# A nanobody against a CooT family nickel-binding protein

One leucine stands out at this site: it sits on a strand of the target, and the starting nanobody's framework, CDR1 and CDR2 all converge on it. The target is a CooT family nickel-binding protein from a Nitrososphaerales archaeon. Every structure here is a prediction, and every statement about binding is computed from those structures, not measured.

Target sequence: MCEFKVFSRRGEKEQEVAEDIVYAKASDKYVILRDILGLAIKIPGAVIDEVDVGSEILKLSASPIILKLNKFLKTCDRCKADRVYSDELEALWNEVKASGDEAVRELWKKYGRRKG

Starting nanobody: QVQLVESGGGLVQAGASLRLSCAASGSISPDNIYIMGWYRQAPGKQRELVAAISTGVDEINYADSVKGRFTISRDRAKNMVYLQMNSLKPEDTAVYYCNFKWLEDFLVQESWGQGTQVTVSS

Co-folded model of the target and the binder:
């Protein structure tokens, strides 16, 4: 039985996030991992980048803006379910906006003179 | 610097019940926790899973040796996890540890408690 170690990459950093993994399911919103004991980890905003059977390594990458967006949307759903406004909604949305603004700014600074 | 503190252990007779509690000191958003679990280690043996909640998918797993006798539960708002242990057997004698895993900015964080002794005499 192959028991995978799972690493998640963010930028140049890579961290082991799970071991003894025997099941992985990817969707457009998250990855679910299950270990040999049946314990499950749901990682929002993740995609599977690499499966290496020979080394028994599974690599994920995650998008920070999608994670922030998912946290915002999850809080929206909780407000609707509970019928109560959450004071954190505006801060969460501002984190999403700031992440997008920074990405545009960085790309403009780096490549802004190279428009077609 | 999240510390977990177990409580509720003790010495009991076979057939008795105990309820273990685990509380987190420090700040963890409940939404970021994805594992709350109980493990145990008897002298000379490896630490083994007893019960865990996979909170991201709301699934519970039990070791076969405790199914039907132990019940894991949590208080999401207080970041607490409990283990109700019924029909205790001498084989349940061990140090019981709680374990939390959570995400912080795509990074997995983990903490273990110091352990609480459970002793079941025949």
């Amino acid at each position: 039985m192959c028991e995978f170690k799972v690493f998640s990459r963010r930028g140049e950093k890579e961290q082991e996030v799970a071991e003894d993994i025997v099941y992985a399911k990817a969707s457009d919103k998250y990855v679910i991992l299950r270990d040999i004991l049946g314990l499950a980890i749901k990682i929002p905003g993740a995609v599977i980048d690499e499966v290496d059977v020979g080394s028994e390594i599974l690599k994920l990458s995650a998008s920070p803006i999608i994670l922030k967006l998912n946290k915002f949307l999850k809080t929206c759903d909780r407000c609707k379910a509970d019928r109560v406004y959450s004071d954190e909604l505006e801060a969460l949305w501002n984190e999403v906006k700031a992440s997008g603004d920074e990405a545009v700014r960085e790309l403009w600074k780096k490549y802004g003179r190279r428009k077609g | 610097q999240v510390q977990l503190v177990e409580s509720g252990g003790g010495l009991v007779q076979a057939g008795a019940s105990l309820r273990l509690s685990c509380a987190a000191s420090g700040s963890i958003s409940p939404d970021n926790i994805y594992i709350m679990g109980w493990y145990r280690q008897a002298p000379g043996k490896q630490r083994e899973l007893v019960a865990a909640i996979s909170t991201g998918v709301d699934e519970i797993n039990y070791a076969d040796s405790v199914k039907g006798r132990f019940t894991i539960s949590r208080d999401r708002a207080k970041n607490m996890v409990y283990l109700q242990m019924n029909s205790l057997k001498p084989e349940d004698t061990a140090v019981y540890y709680c374990n939390f895993k959570w995400l912080e900015d795509f990074l997995v964080q983990e903490s273990w408690g110091q352990g609480t002794q459970v002793t079941v005499s025949s």

Numbering runs sequentially along each chain, without an antibody scheme. The leucine is target Leu39, met by nanobody Ile35, Leu49, Ala52 and Asn61, while CDR3 reaches toward target Arg10, Gln15 and Val17. All mutations are in the nanobody. Each trial is built on and compared with the incumbent, the best design so far.

## The Leu39 strand and its surroundings

Trial 1 changes Tyr34 to Trp, Ala52 to Leu and Gly56 to Gln, and computed binding goes down sharply. In the incumbent, Tyr34 rests on target Ile41, Ala52 lies against Leu39 and Gly56 grazes Lys42. The variant has no reliable pose. All three replacements are larger, so crowding along the strand is plausible.

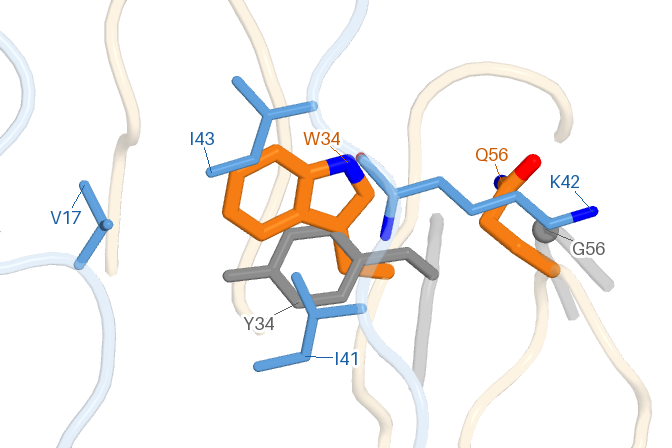
Tyr34 to Trp and Gly56 to Gln near target Ile41 and Lys42, with old side chains gray, new ones orange and target residues blue. The close-ups each come from a single predicted structure, whose polar contacts are dashed; the text goes by what most predictions agree on, which may be fewer bonds.

Trial 2 combines Ser54 to Ile, Leu103 to Met and Phe106 to Leu, for a large predicted loss. Ser54 of CDR2 hydrogen-bonds to the backbone of target Ala40, which isoleucine's side chain cannot do. In CDR3, Leu103 touches target Pro44, and Phe106 lies among Arg10, Ala62, Ser63, Pro64 and Leu67. No convincing complex emerges to show which change matters.

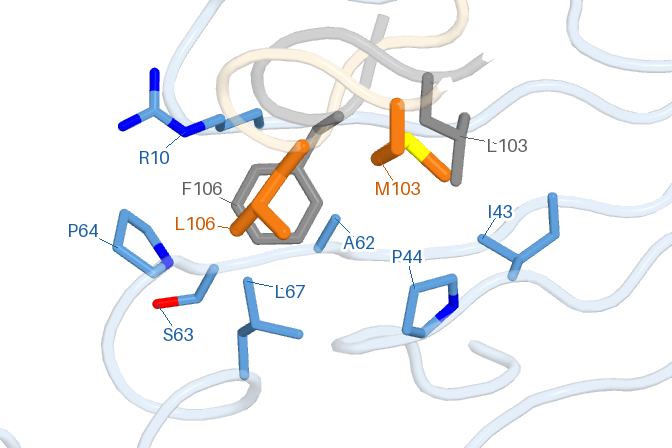
Phe106 to Leu and Leu103 to Met, with target Arg10, Pro44, Pro64 and Leu67.

## CDR3 beside Arg10

With Phe106 to Tyr and Val108 to Ile, trial 3 leaves computed binding about level, and the incumbent stays. Tyr106 keeps target Arg10 and Leu67 but leaves Ala62 through Pro64. Ile108 still covers target Val17, without valine's backbone hydrogen bond to Gln15. Both positions appear to have some latitude.

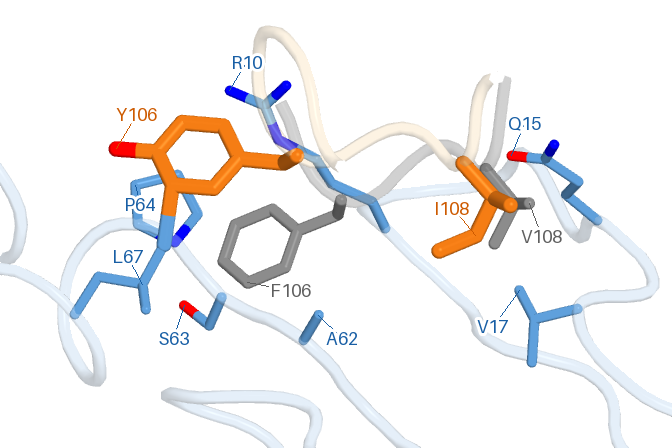
Phe106 to Tyr and Val108 to Ile, with target Arg10, Gln15, Val17 and Leu67.

Trial 4, Asp105 to Glu with Phe106 to His, also makes little predicted difference and is not kept. Asp105 forms a salt bridge and a backbone hydrogen bond with target Arg10, which the longer glutamate only brushes. His106 retains just target Ala62. The salt bridge therefore seems dispensable.

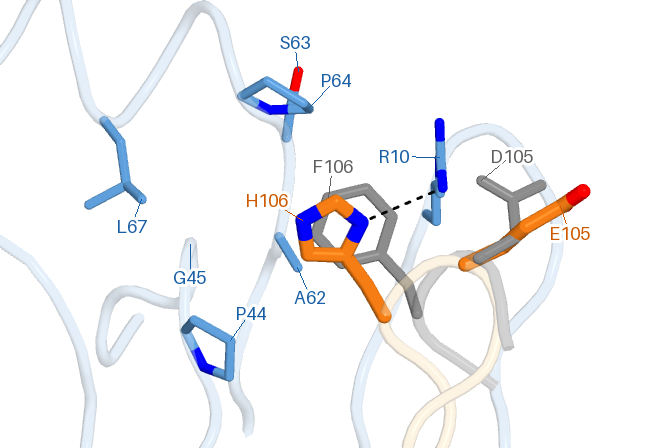
Phe106 to His and Asp105 to Glu, with target Arg10, Ala62 and Pro64.

## CDR2 at Ala40, CDR3 at Arg10

In trial 5, Ser54 to Met and Asp105 to Ile bring a steep predicted loss, with no dependable pose. Hydrophobic side chains replace polar partners of target Ala40 and Arg10. Since trial 4 tolerates losing the salt bridge, the serine is the likelier cause.

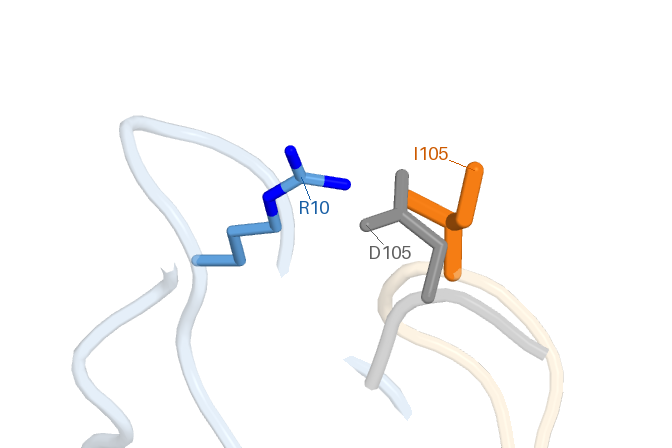
Asp105 to Ile beside target Arg10, with the variant laid onto the earlier design's pose.

Trial 6 makes Tyr34 to Phe, Ser54 to Phe and Phe106 to Tyr. Computed binding drops a long way, and the pose is uncertain. Tyr106 is tolerated in trial 3, and Phe34 keeps the ring that meets target Ile41. Suspicion falls on the bulky ring replacing serine against target Ala40.

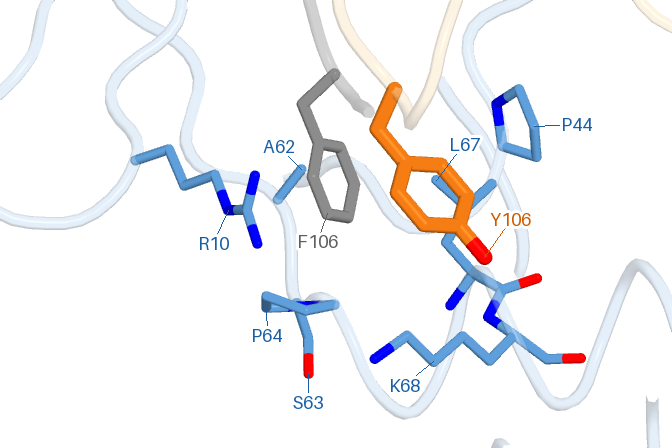
Phe106 to Tyr near target Arg10, Pro64 and Leu67, with the variant laid onto the earlier design's pose.

Ser54 to Gly and Val57 to Pro, in trial 7, give a heavy predicted loss. Glycine adds no bulk but removes the hydroxyl facing target Ala40. Val57 only skims target Ile32 and Ala40, yet proline restricts the backbone and could reshape CDR2. Either might explain why the model cannot place the nanobody.

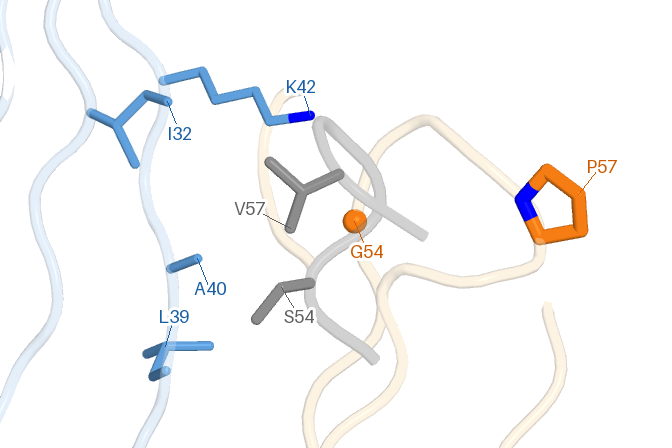
Ser54 to Gly and Val57 to Pro, with target Ile32, Leu39, Ala40 and Lys42.

Trial 8 pairs Val57 to Pro with Asp105 to Arg, and computed binding goes down severely. The pose is unresolved even with Ser54 intact. Proline may distort CDR2, or Arg105 may be repelled by target Arg10, formerly its position's salt-bridge partner.

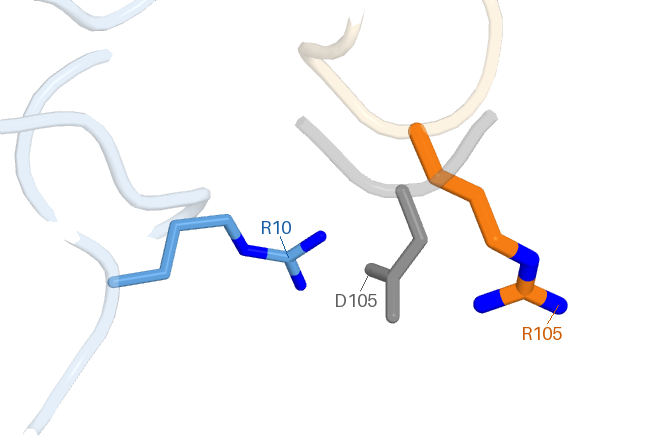
Asp105 to Arg beside target Arg10.

For trial 9, Asp31 to Leu and Ser54 to Arg, the predicted loss is large. Asp31 of CDR1 has no regular target contact, so the missing pose more likely reflects a long, charged arginine where serine fits against target Ala40.

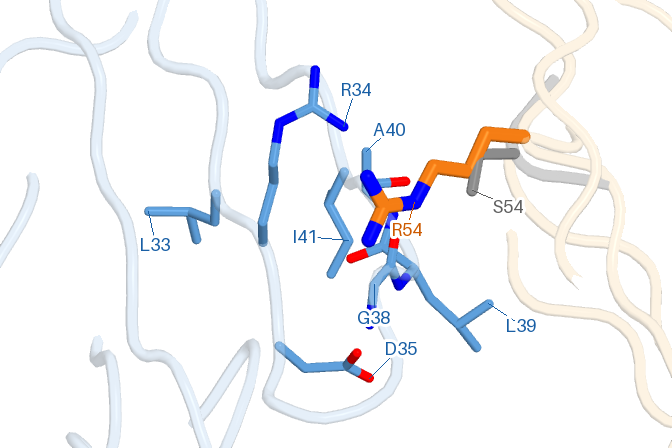
Ser54 to Arg near target Arg34, Leu39 and Ala40, with the variant laid onto the earlier design's pose.

## CDR3 from Val17 to Pro44

Trial 10 changes Asn32 to Asp and Val108 to Pro. Computed binding goes up, and this design becomes the incumbent. Neither residue at CDR1 position 32 holds a target contact. Pro108 stays on target Val17 but, lacking an amide hydrogen, gives up the bond to Gln15. Elsewhere, Val57 settles onto target Ile32 and Asp105 loses its salt bridge. These contacts do not clearly explain the gain.

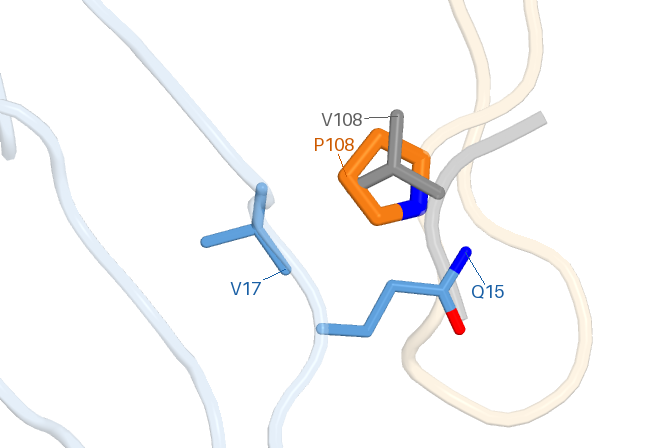
Val108 to Pro, with target Gln15 and Val17.

In trial 11, Ala52 to Gly, Leu103 to Ala and Pro108 to Val leave computed binding essentially unchanged, so the incumbent holds. Gly52 nearly loses target Leu39, Ala103 gives up leucine's faint contact with Ile41 through Pro44, and Val108 keeps Val17. Nanobody Ile35 gains packing on target Ala40 and Ile41, and Asp105 on Arg10, perhaps compensating.

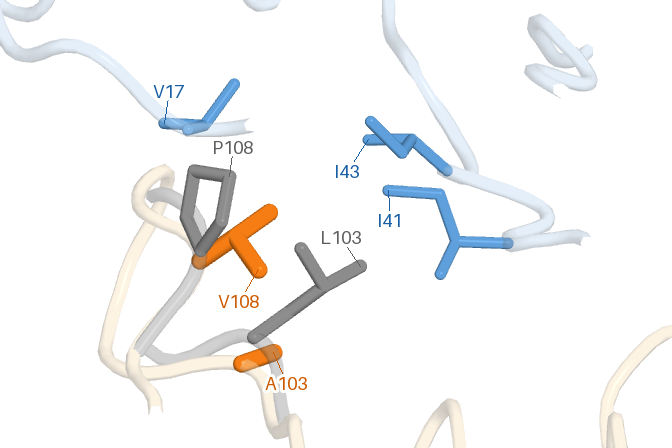
Pro108 to Val and Leu103 to Ala near target Val17, Ile41 and Ile43, with the old binder laid onto the new pose.

Trial 12 tries Asp105 to Ser and Pro108 to Ile, a predicted loss. Ser105 keeps the backbone bond to target Arg10, and Ile108 restores the one to Gln15 while covering Val17. However, nanobody Phe106 shifts off target Ser63 and Pro64 toward Arg10. That shift may contribute, though trials 3 and 4 tolerate losing the same contacts.

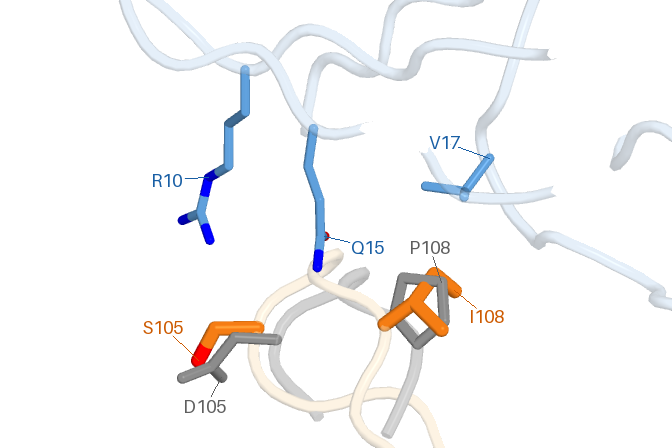
Pro108 to Ile and Asp105 to Ser, with target Arg10, Gln15 and Val17.

Trial 13 brings Tyr34 to Gln, Leu107 to Phe and Pro108 to Val, and a predicted gain makes it the incumbent. Gln34 keeps target Ile41, adds packing on Lys42 and hydrogen-bonds to that residue's backbone. Where leucine reaches only target Gln15, the broader Phe107 also covers Ser8 and Lys13. Val108 remains on Val17.

Nanobody Ile35 also gains target Ile41 and Leu103 gains Ile43 and Pro44, while Asp105 loses its backbone bond to Arg10. The glutamine and phenylalanine both look useful, but their effects cannot be separated.

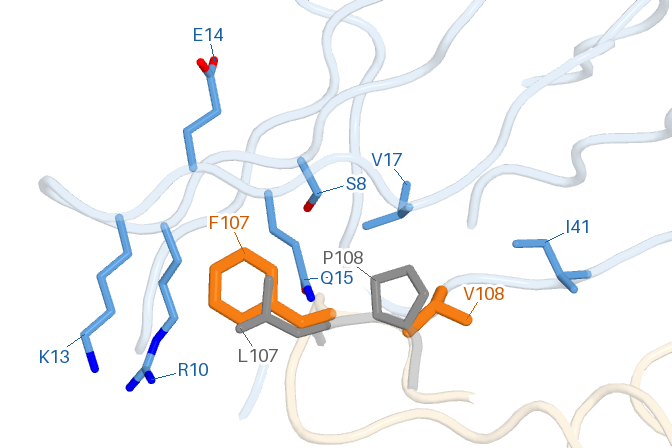
Leu107 to Phe and Pro108 to Val near target Ser8, Lys13, Gln15 and Val17, with the old binder laid onto the new pose.

With Asp58 to Gly and Leu103 to Phe, trial 14 sends computed binding up, and both mutations carry forward. Position 58 has no lasting target contact before or after. Phe103 meets target Ile43 and Pro44 as leucine does, while nanobody Ile35 leaves target Leu39 and Phe106 loses a backbone bond to Ser8. The ring may fit this hydrophobic patch better, or glycine may relax CDR2, but the contacts do not settle it.

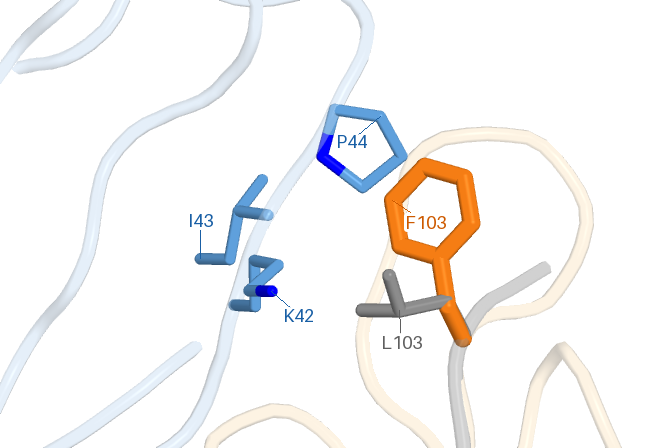
Leu103 to Phe, with target Lys42, Ile43 and Pro44.

## The strand from Leu39 to Lys42

Trial 15 changes Ile35 to Trp and Gly56 to Val, and computed binding goes down markedly. Trp35 lies on target Leu39, whereas isoleucine meets Ile41. Val56 packs along target Ala40 through Lys42 but loses glycine's backbone bond to Lys42. Framework Leu49 leaves target Leu37 and Leu39, and Ala52 also leaves Leu39, suggesting that the added bulk pries the surfaces apart.

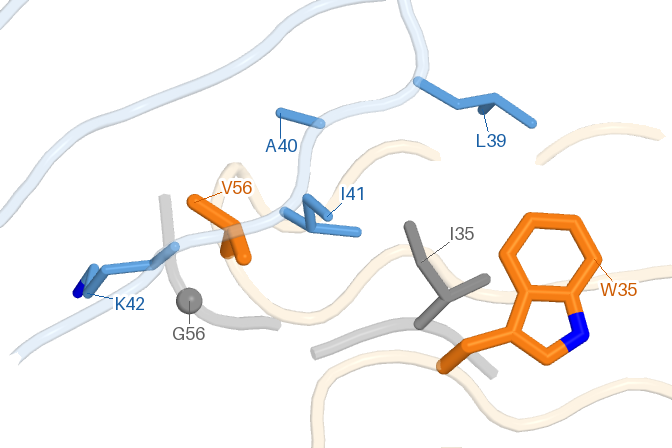
Gly56 to Val and Ile35 to Trp, with target Leu39, Ala40, Ile41 and Lys42.

Ser54 to Leu, Phe103 to Asn and Phe107 to Leu make up trial 16, a large predicted loss. Leu54 abandons target Ala40 for Leu39, which nanobody Ala52 and Asn61 no longer touch. Asn103 trades packing on target Ile43 and Pro44 for a bond to the Lys42 backbone, and Leu107 keeps only Gln15. New polar contacts, including a salt bridge from nanobody Asp31 to target Arg78, apparently cannot compensate.

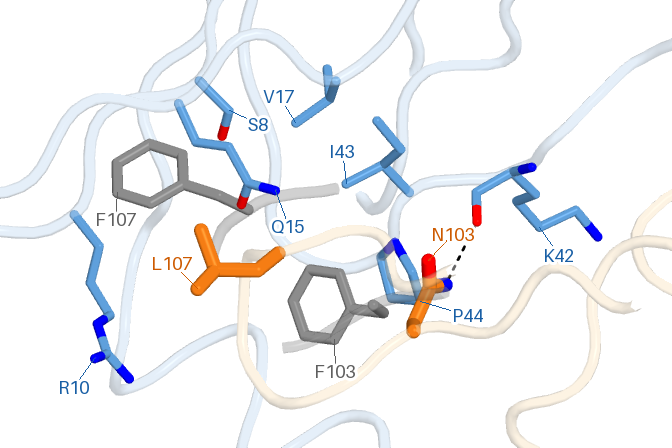
Phe107 to Leu and Phe103 to Asn, with target Ser8, Gln15, Lys42, Ile43 and Pro44.

Trial 17 combines Ser54 to Gly, Phe107 to Leu and Gln109 to Met. Computed binding falls far below the incumbent's. Gly54 loses target Ala40, Leu107 loses Ser8 and Lys13, and Met109 drops glutamine's slight touch on Gln15. Nanobody Gly56 also loses its bond to target Lys42, and Val57 leaves Ile32, as though CDR2 loosens without the serine.

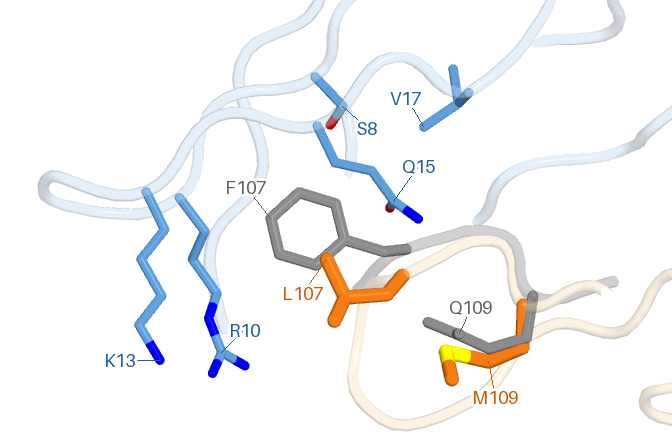
Phe107 to Leu and Gln109 to Met, with target Ser8, Lys13, Gln15 and Val17.

## The interface as a whole

The best design comes from trial 14, with a confidently modelled interface and a large predicted gain over the start. It carries Asn32 to Asp, Tyr34 to Gln, Asp58 to Gly, Leu103 to Phe and Leu107 to Phe, with position 108 back at valine.

Final nanobody: QVQLVESGGGLVQAGASLRLSCAASGSISPDDIQIMGWYRQAPGKQRELVAAISTGVGEINYADSVKGRFTISRDRAKNMVYLQMNSLKPEDTAVYYCNFKWFEDFFVQESWGQGTQVTVSS

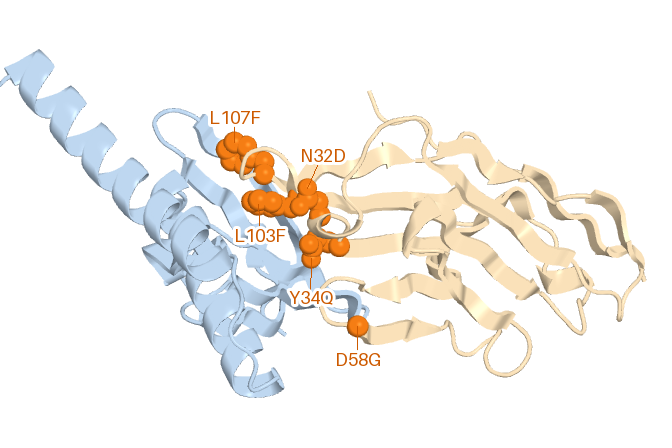
The final complex, with the target pale blue, the nanobody pale orange and side chains that differ from the start as orange spheres.

The predictions favor close, polar contact with the backbone of the target's Leu39 strand: nanobody Ser54 bonding to Ala40, and Gln34 and Gly56 to Lys42. Every trial that replaces Ser54 brings a large predicted loss, although none changes it alone. Around these bonds, the preferred design keeps compact hydrophobic side chains at 35, 49, 52 and 57, with Glu59 paired to target Arg34.

In CDR3, the predictions favor phenylalanine at 103 for target Ile43 and Pro44, and at 107 for Ser8, Lys13 and Gln15. Position 106 suits an aromatic ring, and 108 a valine or proline over target Val17. The salt bridge from Asp105 to target Arg10 appears optional. On the evidence of combined mutations, the changes to avoid are replacing Ser54, adding bulk at 35, 52 or 56, placing proline at 57, and putting a positive charge opposite target Arg10.